Mutating a nanobody against a Coriobacteriia nucleotidyltransferase domain protein

A phenylalanine on one of the target's helices was the landmark of this site, with the starting nanobody's CDR3 gathered around it. The target was a nucleotidyltransferase domain protein from Coriobacteriia. All structures and effects on binding here came from computation, not experiment.

Target: MGDTVVSLAQLEDELKRLVGKYHAQAAYLFGSYARSEAHPDSDLDVLIVGGPDFHAPNVFAIAEELHLRFQKPVDVYEIREIERESLFYGSVMRDRLRVAWSKTTPTASPPSGAWDLSSSLMCENTG

Starting nanobody: QVQLQESGGGLVQAGGSLRLSCAAAGRTSRIRYMGWFRQAPGKEREFVGTMRLRVGITYYADSVKGRFIISRDNAKNTVYLQMNSLKPEDTAVYYCAANLTLRPPNGPPDYWGQGTQVTVSS

Backbone model:
């Protein structure tokens, strides 16, 4: 037995703060924390739904804050950086449906032209 | 708990290509990024590029974007840096670097390799 597992209440509290600070729309857990299967060595796996006001590089700032606060390995994705046809995307979407308390209060409808996944947020490899 | 071993450095003419390799050993399951920094004589280490291993997304410094390509060996904990259209200003010691946490790609890594010299002659 090493360190403890971070409580869901602590994670919810911190993720609510970070969503507000970084202007995201929502944050969800996925992986072992979302499935109630976490052990002390488990990663904190977090999905951010950024929306129109979210600056994409802030996933790194969010990850750093979570790591500093909880001293756990952290992996943070913004939803648009995960390929929708991938097995990973499917797994994340299934798991996140089980993290009810990562919900944020709905705001007024976002402007039309929701976040565009075109090239500005994607890395490219060219051969 | 992680050891990084670079290979593939050498002398190449301007316009040429070179491929570097970095093999990771030890507790590699927690590596979030593997990538490359470089240090020219008299200068500070600068970020070159990195791969977010879980999903394969890559990030590059502007100075190398379009010329350098990071890839990995699916069967091993090895990443590669394919360097094309090399210029004399690419001359540097190239260091493999690994991060166990998700931090800005150009920030300090958790582990460094020993470095491999790349010299681009005009």
């Amino acid at each position: 037995m090493g360190d403890t597992v971070v409580s869901l209440a602590q994670l919810e509290d911190e993720l609510k703060r970070l969503v507000g600070k970084y202007h995201a729309q929502a944050a969800y857990l996925f992986g072992s924390y979302a499935r109630s299967e976490a052990h002390p060595d488990s990663d904190l796996d977090v999905l951010i739904v950024g929306g129109p006001d979210f600056h994409a590089p802030n996933v790194f700032a969010i990850a750093e804050e979570l790591h500093l606060r909880f001293q756990k390995p952290v992996d943070v994705y913004e939803i648009r950086e995960i390929e929708r046809e991938s097995l990973f995307y499917g797994s994340v979407m299934r798991d996140r449906l089980r993290v009810a308390w990562s919900k944020t209060t709905p705001t007024a409808s976002p402007p039309s032209g929701a976040w565009d996944l075109s090239s500005s947020l994607m890395c490219e490899n060219t051969g | 708990q992680v050891q990084l071993q670079e290979s593939g450095g050498g002398l190449v003419q301007a316009g040429g290509s070179l491929r570097l390799s970095c093999a990771a050993a030890g507790r590699t399951s927690r590596i979030r990024y593997m990538g490359w920094f470089r240090q020219a004589p008299g200068k500070e280490r600068e970020f070159v590029g990195t791969m977010r291993l879980r999903v394969g997304i890559t990030y590059y410094a502007d100075s190398v974007k379009g010329r350098f390509i990071i890839s990995r060996d699916n069967a091993k904990n090895t990443v590669y840096l394919q360097m094309n259209s090399l210029k004399p200003e690419d001359t540097a010691v190239y260091y493999c670097a690994a991060n166990l946490t998700l931090r800005p790609p150009n920030g300090p890594p958790d582990y460094w390799g020993q470095g491999t010299q790349v010299t681009v002659s005009s």

Numbering is sequential along each chain, not by antibody convention. That phenylalanine was target F60. Nearby, CDR2 met the target's V74–Y77 strand and helical residues E81 and F88, while CDR1 faced an acidic loop carrying D41 and D43. Each round mutated the incumbent, meaning the best nanobody so far.

1. Y59→F removed the hydroxyl from a CDR2 tyrosine that lay against target F60 and C123. Predicted binding was essentially unchanged, and the incumbent stayed. The ring still met F60, though not C123, so the hydroxyl seemed dispensable.

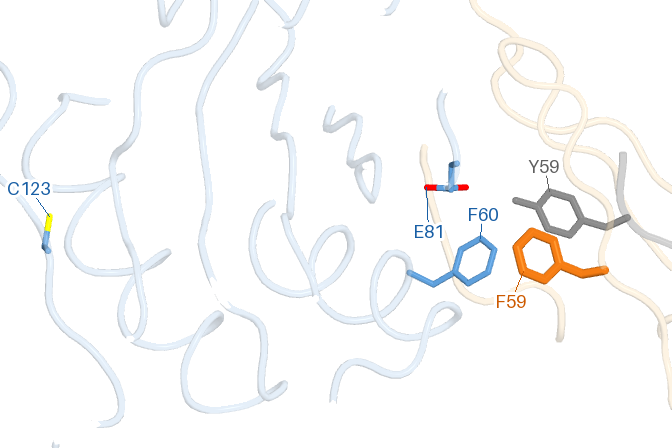
Y59→F near target F60, E81 and C123, with the old side chain gray, the new one orange and target residues blue. The close-ups each come from a single predicted structure, whose polar contacts are dashed; only those that persist from model to model count as bonds in the text.

2. R54→H replaced a CDR2 arginine that formed salt bridges with target D45 and D75 and leaned on F88. Predicted binding held about level, so arginine remained. Histidine only grazed target Y77, the pose moved, and binder Y59 traded target C123 for L117. The new pose may have offset the lost bridges.

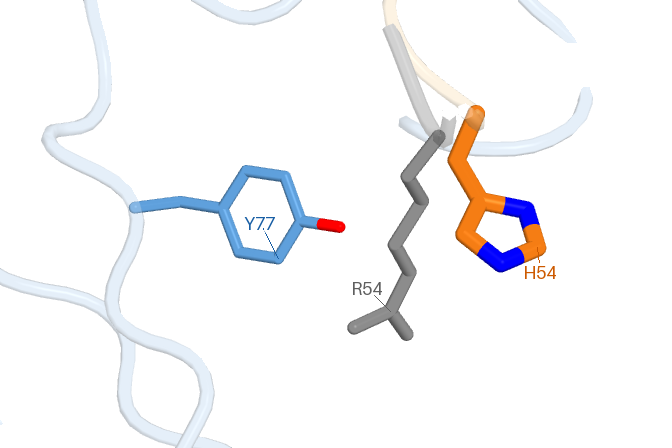
R54→H beside target Y77, with the old binder laid onto the new pose.

3. P104→Y changed a CDR3 proline resting on target F60. This was predicted to improve binding greatly and became the incumbent. Tyrosine covered both F60 and A61, probably because its larger ring suited that nonpolar helix face. The pose also shifted: binder T101 reached target P73 and hydrogen-bonded to the V74 backbone, binder V55 met target I82, and binder Y59 left C123.

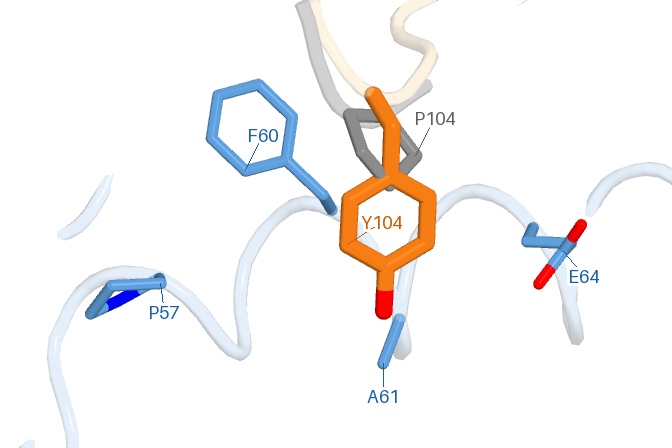
P104→Y among target P57, F60, A61 and E64.

4. R30→S shortened a CDR1 arginine that bonded to the backbone of target D41 and paired with D43. The result was a predicted loss, and it was dropped. Serine made no lasting contact, presumably lacking both the reach and the charge for this acidic loop.

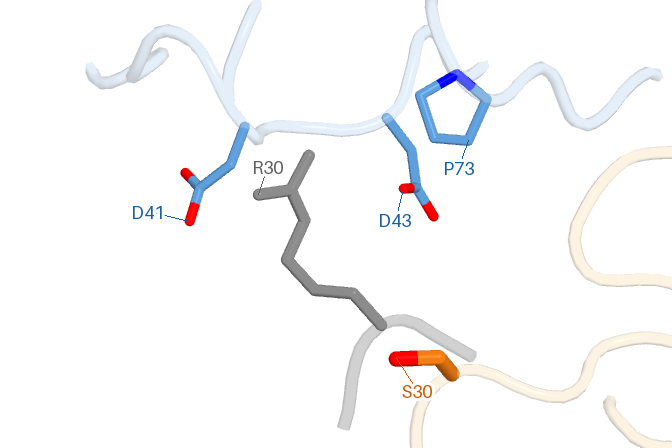
R30→S near target D41, D43 and P73.

5. R32→Y put a ring where a CDR1 arginine bridged target D43 and D75. The variant was predicted to bind much more weakly and was discarded. Tyrosine lay against target V74 and D75 and bonded to the V74 backbone, but the pose moved and binder T101 lost its hold on P73 and V74. New contacts elsewhere apparently could not replace that hold and the charge pairing.

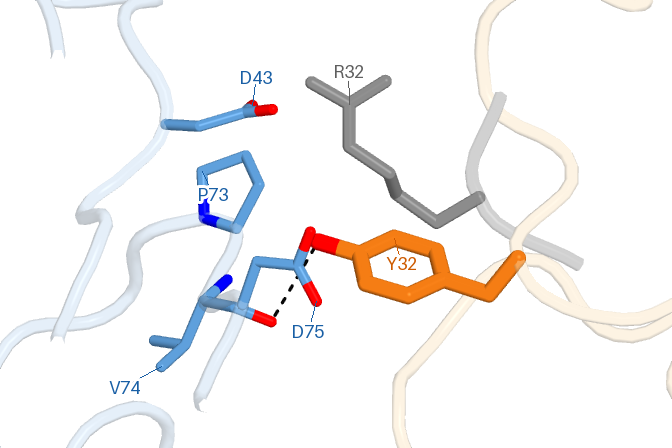
R32→Y among target D43, P73, V74 and D75.

6. I57→Y enlarged a CDR2 isoleucine touching target E81 and C123. A large predicted loss followed, so isoleucine stayed. Tyrosine merely brushed E81, suggesting that the rigid ring could not settle where the smaller side chain had.

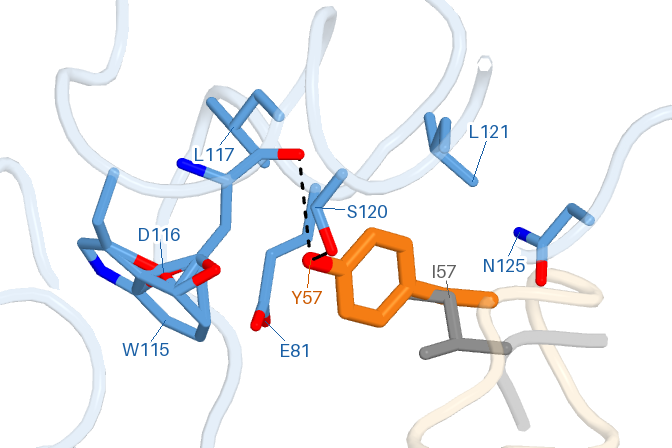
I57→Y with target E81, L117, N125 and their neighbors.

7. M51→T altered a CDR2 residue with no persistent target contact. The prediction showed no real change in binding, and the incumbent stood. The pose shifted, but threonine also stayed clear of the target, which probably explained the indifference.

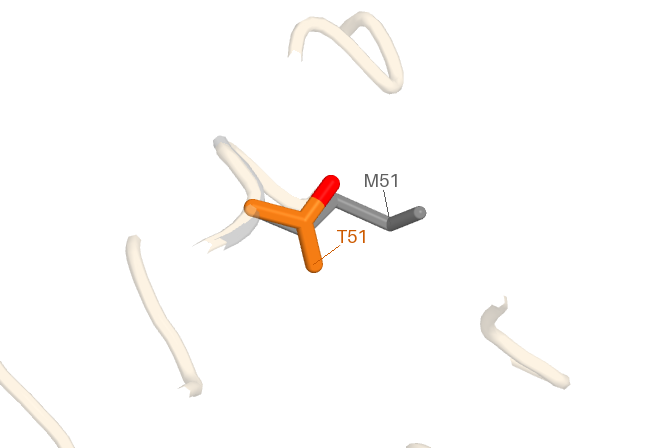
M51→T with the old binder laid onto the new pose and no target residue close enough to draw.

8. I57→R put a positive charge in place of the isoleucine against target E81 and C123. It was predicted to impair binding and was not kept. Despite the nearby glutamate, arginine found no stable partner. In the shifted pose, binder R103 met target E64, but binder L102 lost target V59, F60 and A63. That lost hydrophobic packing was a plausible cause.

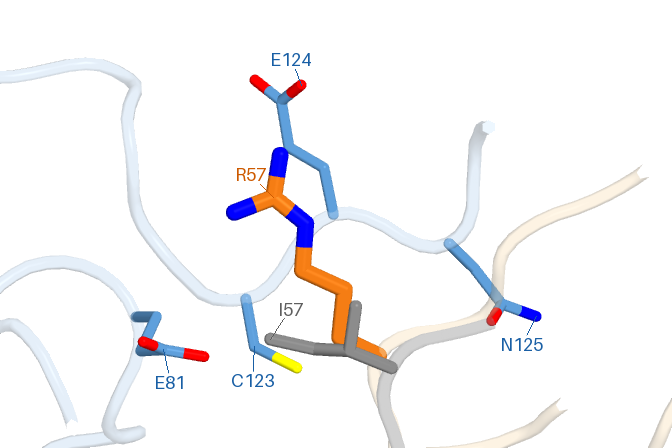
I57→R near target E81, C123, E124 and N125.

9. V55→Q introduced a polar amide where a CDR2 valine nestled against target Y77, I82 and F88. Predicted binding fell steeply, and valine was retained. The complex could not be modelled reliably, so the contacts were unknown, but an amide would likely be a poor match for this greasy patch.

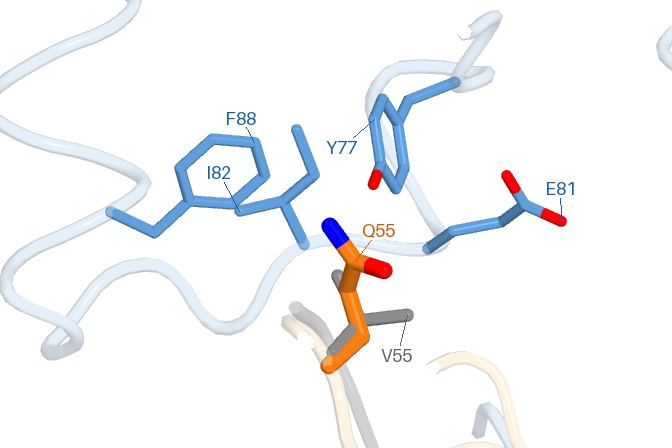
V55→Q laid onto the earlier pose, near target Y77, E81, I82 and F88.

10. R52→N replaced a well-connected CDR2 arginine, which paired with target D75 and E81, bonded to the V76 backbone and lay along Y77. The variant was predicted to bind far more weakly and was set aside. No dependable pose emerged. A short, neutral asparagine presumably could not span those partners.

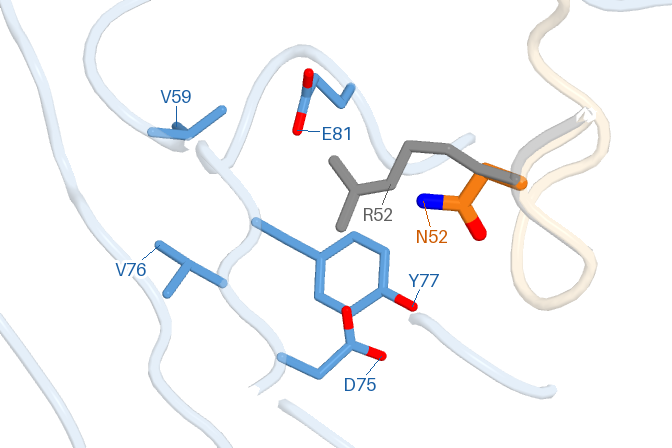
R52→N laid onto the earlier pose, near target D75, V76, Y77 and E81.

11. R54→Q neutralized the arginine that now bridged target D45 and D75 and rested on Y77 and F88. This brought a large predicted loss, leaving the incumbent in place. Glutamine kept both aromatic contacts but neither bridge. Lost charge was an incomplete explanation, since histidine had given up the same bridges without penalty, albeit in an earlier design and with a change of pose.

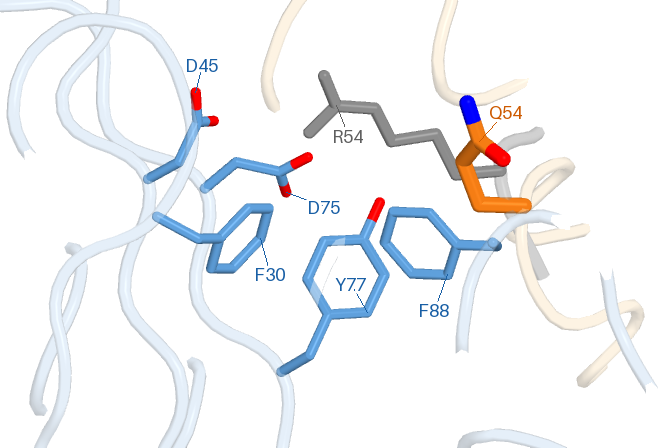
R54→Q among target D45, D75, Y77 and F88.

12. R32→K/V55→I/I57→K changed three residues together. R32 had paired with target D43 and D75, V55 had touched Y77, I82 and F88, and I57 had touched E81 and C123. The trio was predicted to bind more tightly and became the incumbent. Binder K32 kept the D43 bridge, I55 packed against Y77, E81 and F88, and K57 formed the E81 salt bridge that arginine had missed. As the pose adjusted, binder T101 gained target H67, binder L102 left target V59, and binder R54 lost both its bridges, so those were evidently not essential. No single mutation could be given the credit.

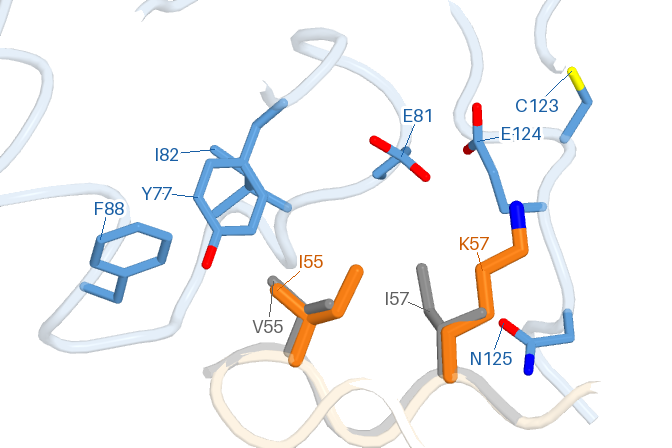
V55→I/I57→K near target Y77, E81, I82, F88 and N125.

13. R30→F/I55→V/P105→T touched all three CDRs. R30 had held target D41 and D43, I55 had covered Y77, E81 and F88, and P105 had rested on F60. The set was predicted to impair binding severely and was rejected. It yielded no trustworthy pose. Removing R30's charge was a reasonable suspect after round 4, but the three effects could not be separated.

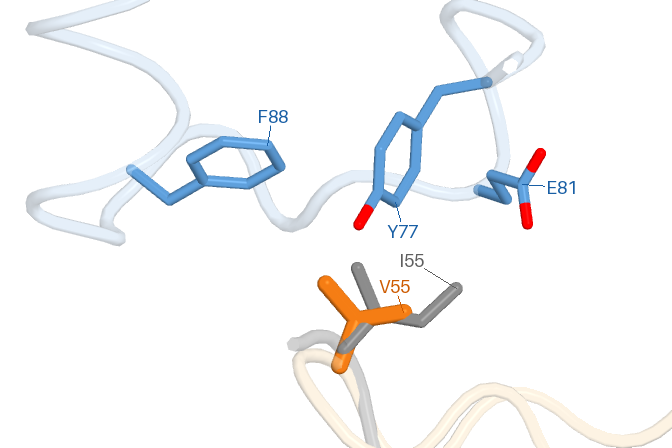
I55→V beside target Y77, E81 and F88.

14. Y33→T trimmed a CDR1 tyrosine that only skimmed target F60. This gave a predicted gain and was carried forward. Threonine itself had no regular contact, but binder Y104 picked up target A61, as seen in round 3. Removing bulk may have let CDR3 sit better, though the contacts offered only thin evidence.

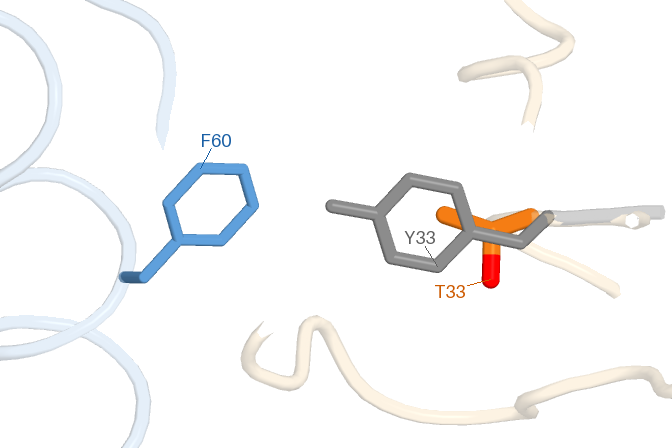
Y33→T near target F60.

15. P105→L replaced the CDR3 proline lying against target F60. Predicted binding dropped sharply, and proline stayed. Leucine still touched F60, but binder Y104 lost it. Binder K57 also lost its bridge to target E81, which bonded to binder Y59 instead. Proline's rigidity had probably helped hold the loop in shape.

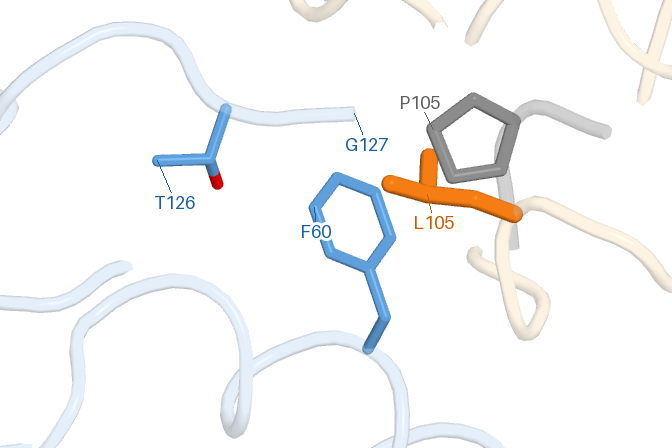
P105→L near target F60, T126 and G127.

The best design carried R32→K/Y33→T/V55→I/I57→K/P104→Y. It had a confidently modelled interface and was predicted to bind far more tightly than the starting nanobody.

Final nanobody: QVQLQESGGGLVQAGGSLRLSCAAAGRTSRIKTMGWFRQAPGKEREFVGTMRLRIGKTYYADSVKGRFIISRDNAKNTVYLQMNSLKPEDTAVYYCAANLTLRYPNGPPDYWGQGTQVTVSS

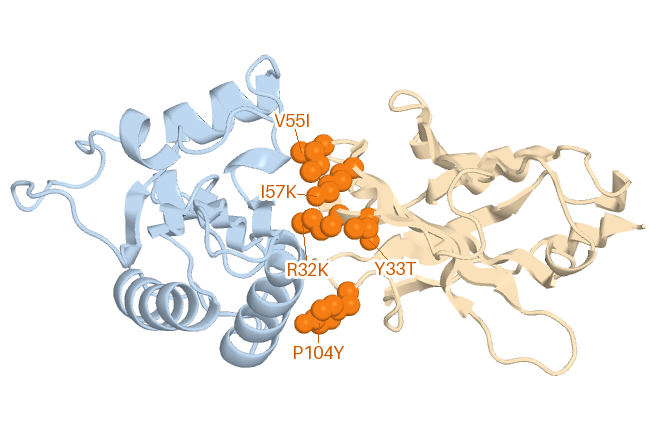
The final complex, with the target pale blue, the binder pale orange and side chains that differ from the start as orange spheres.

The predictions favored a binder that covered the target's F60 helix with L102, an aromatic Y104 and a rigid P105, while T101 and L102 hydrogen-bonded to the target's V74 backbone. They favored positive side chains facing the acids: binder R30 and K32 at the D41/D43 loop, and binder R52 between D75 and E81. The target's Y77/F88 patch suited valine or isoleucine at binder position 55. Binder K57 paired with E81, though it was tested only in combination, and position 33 did better with threonine than tyrosine.

The changes to avoid, by these predictions, were neutral residues at binder positions 30, 32 and 52, glutamine at 54 or 55, tyrosine or arginine at 57, and leucine at 105.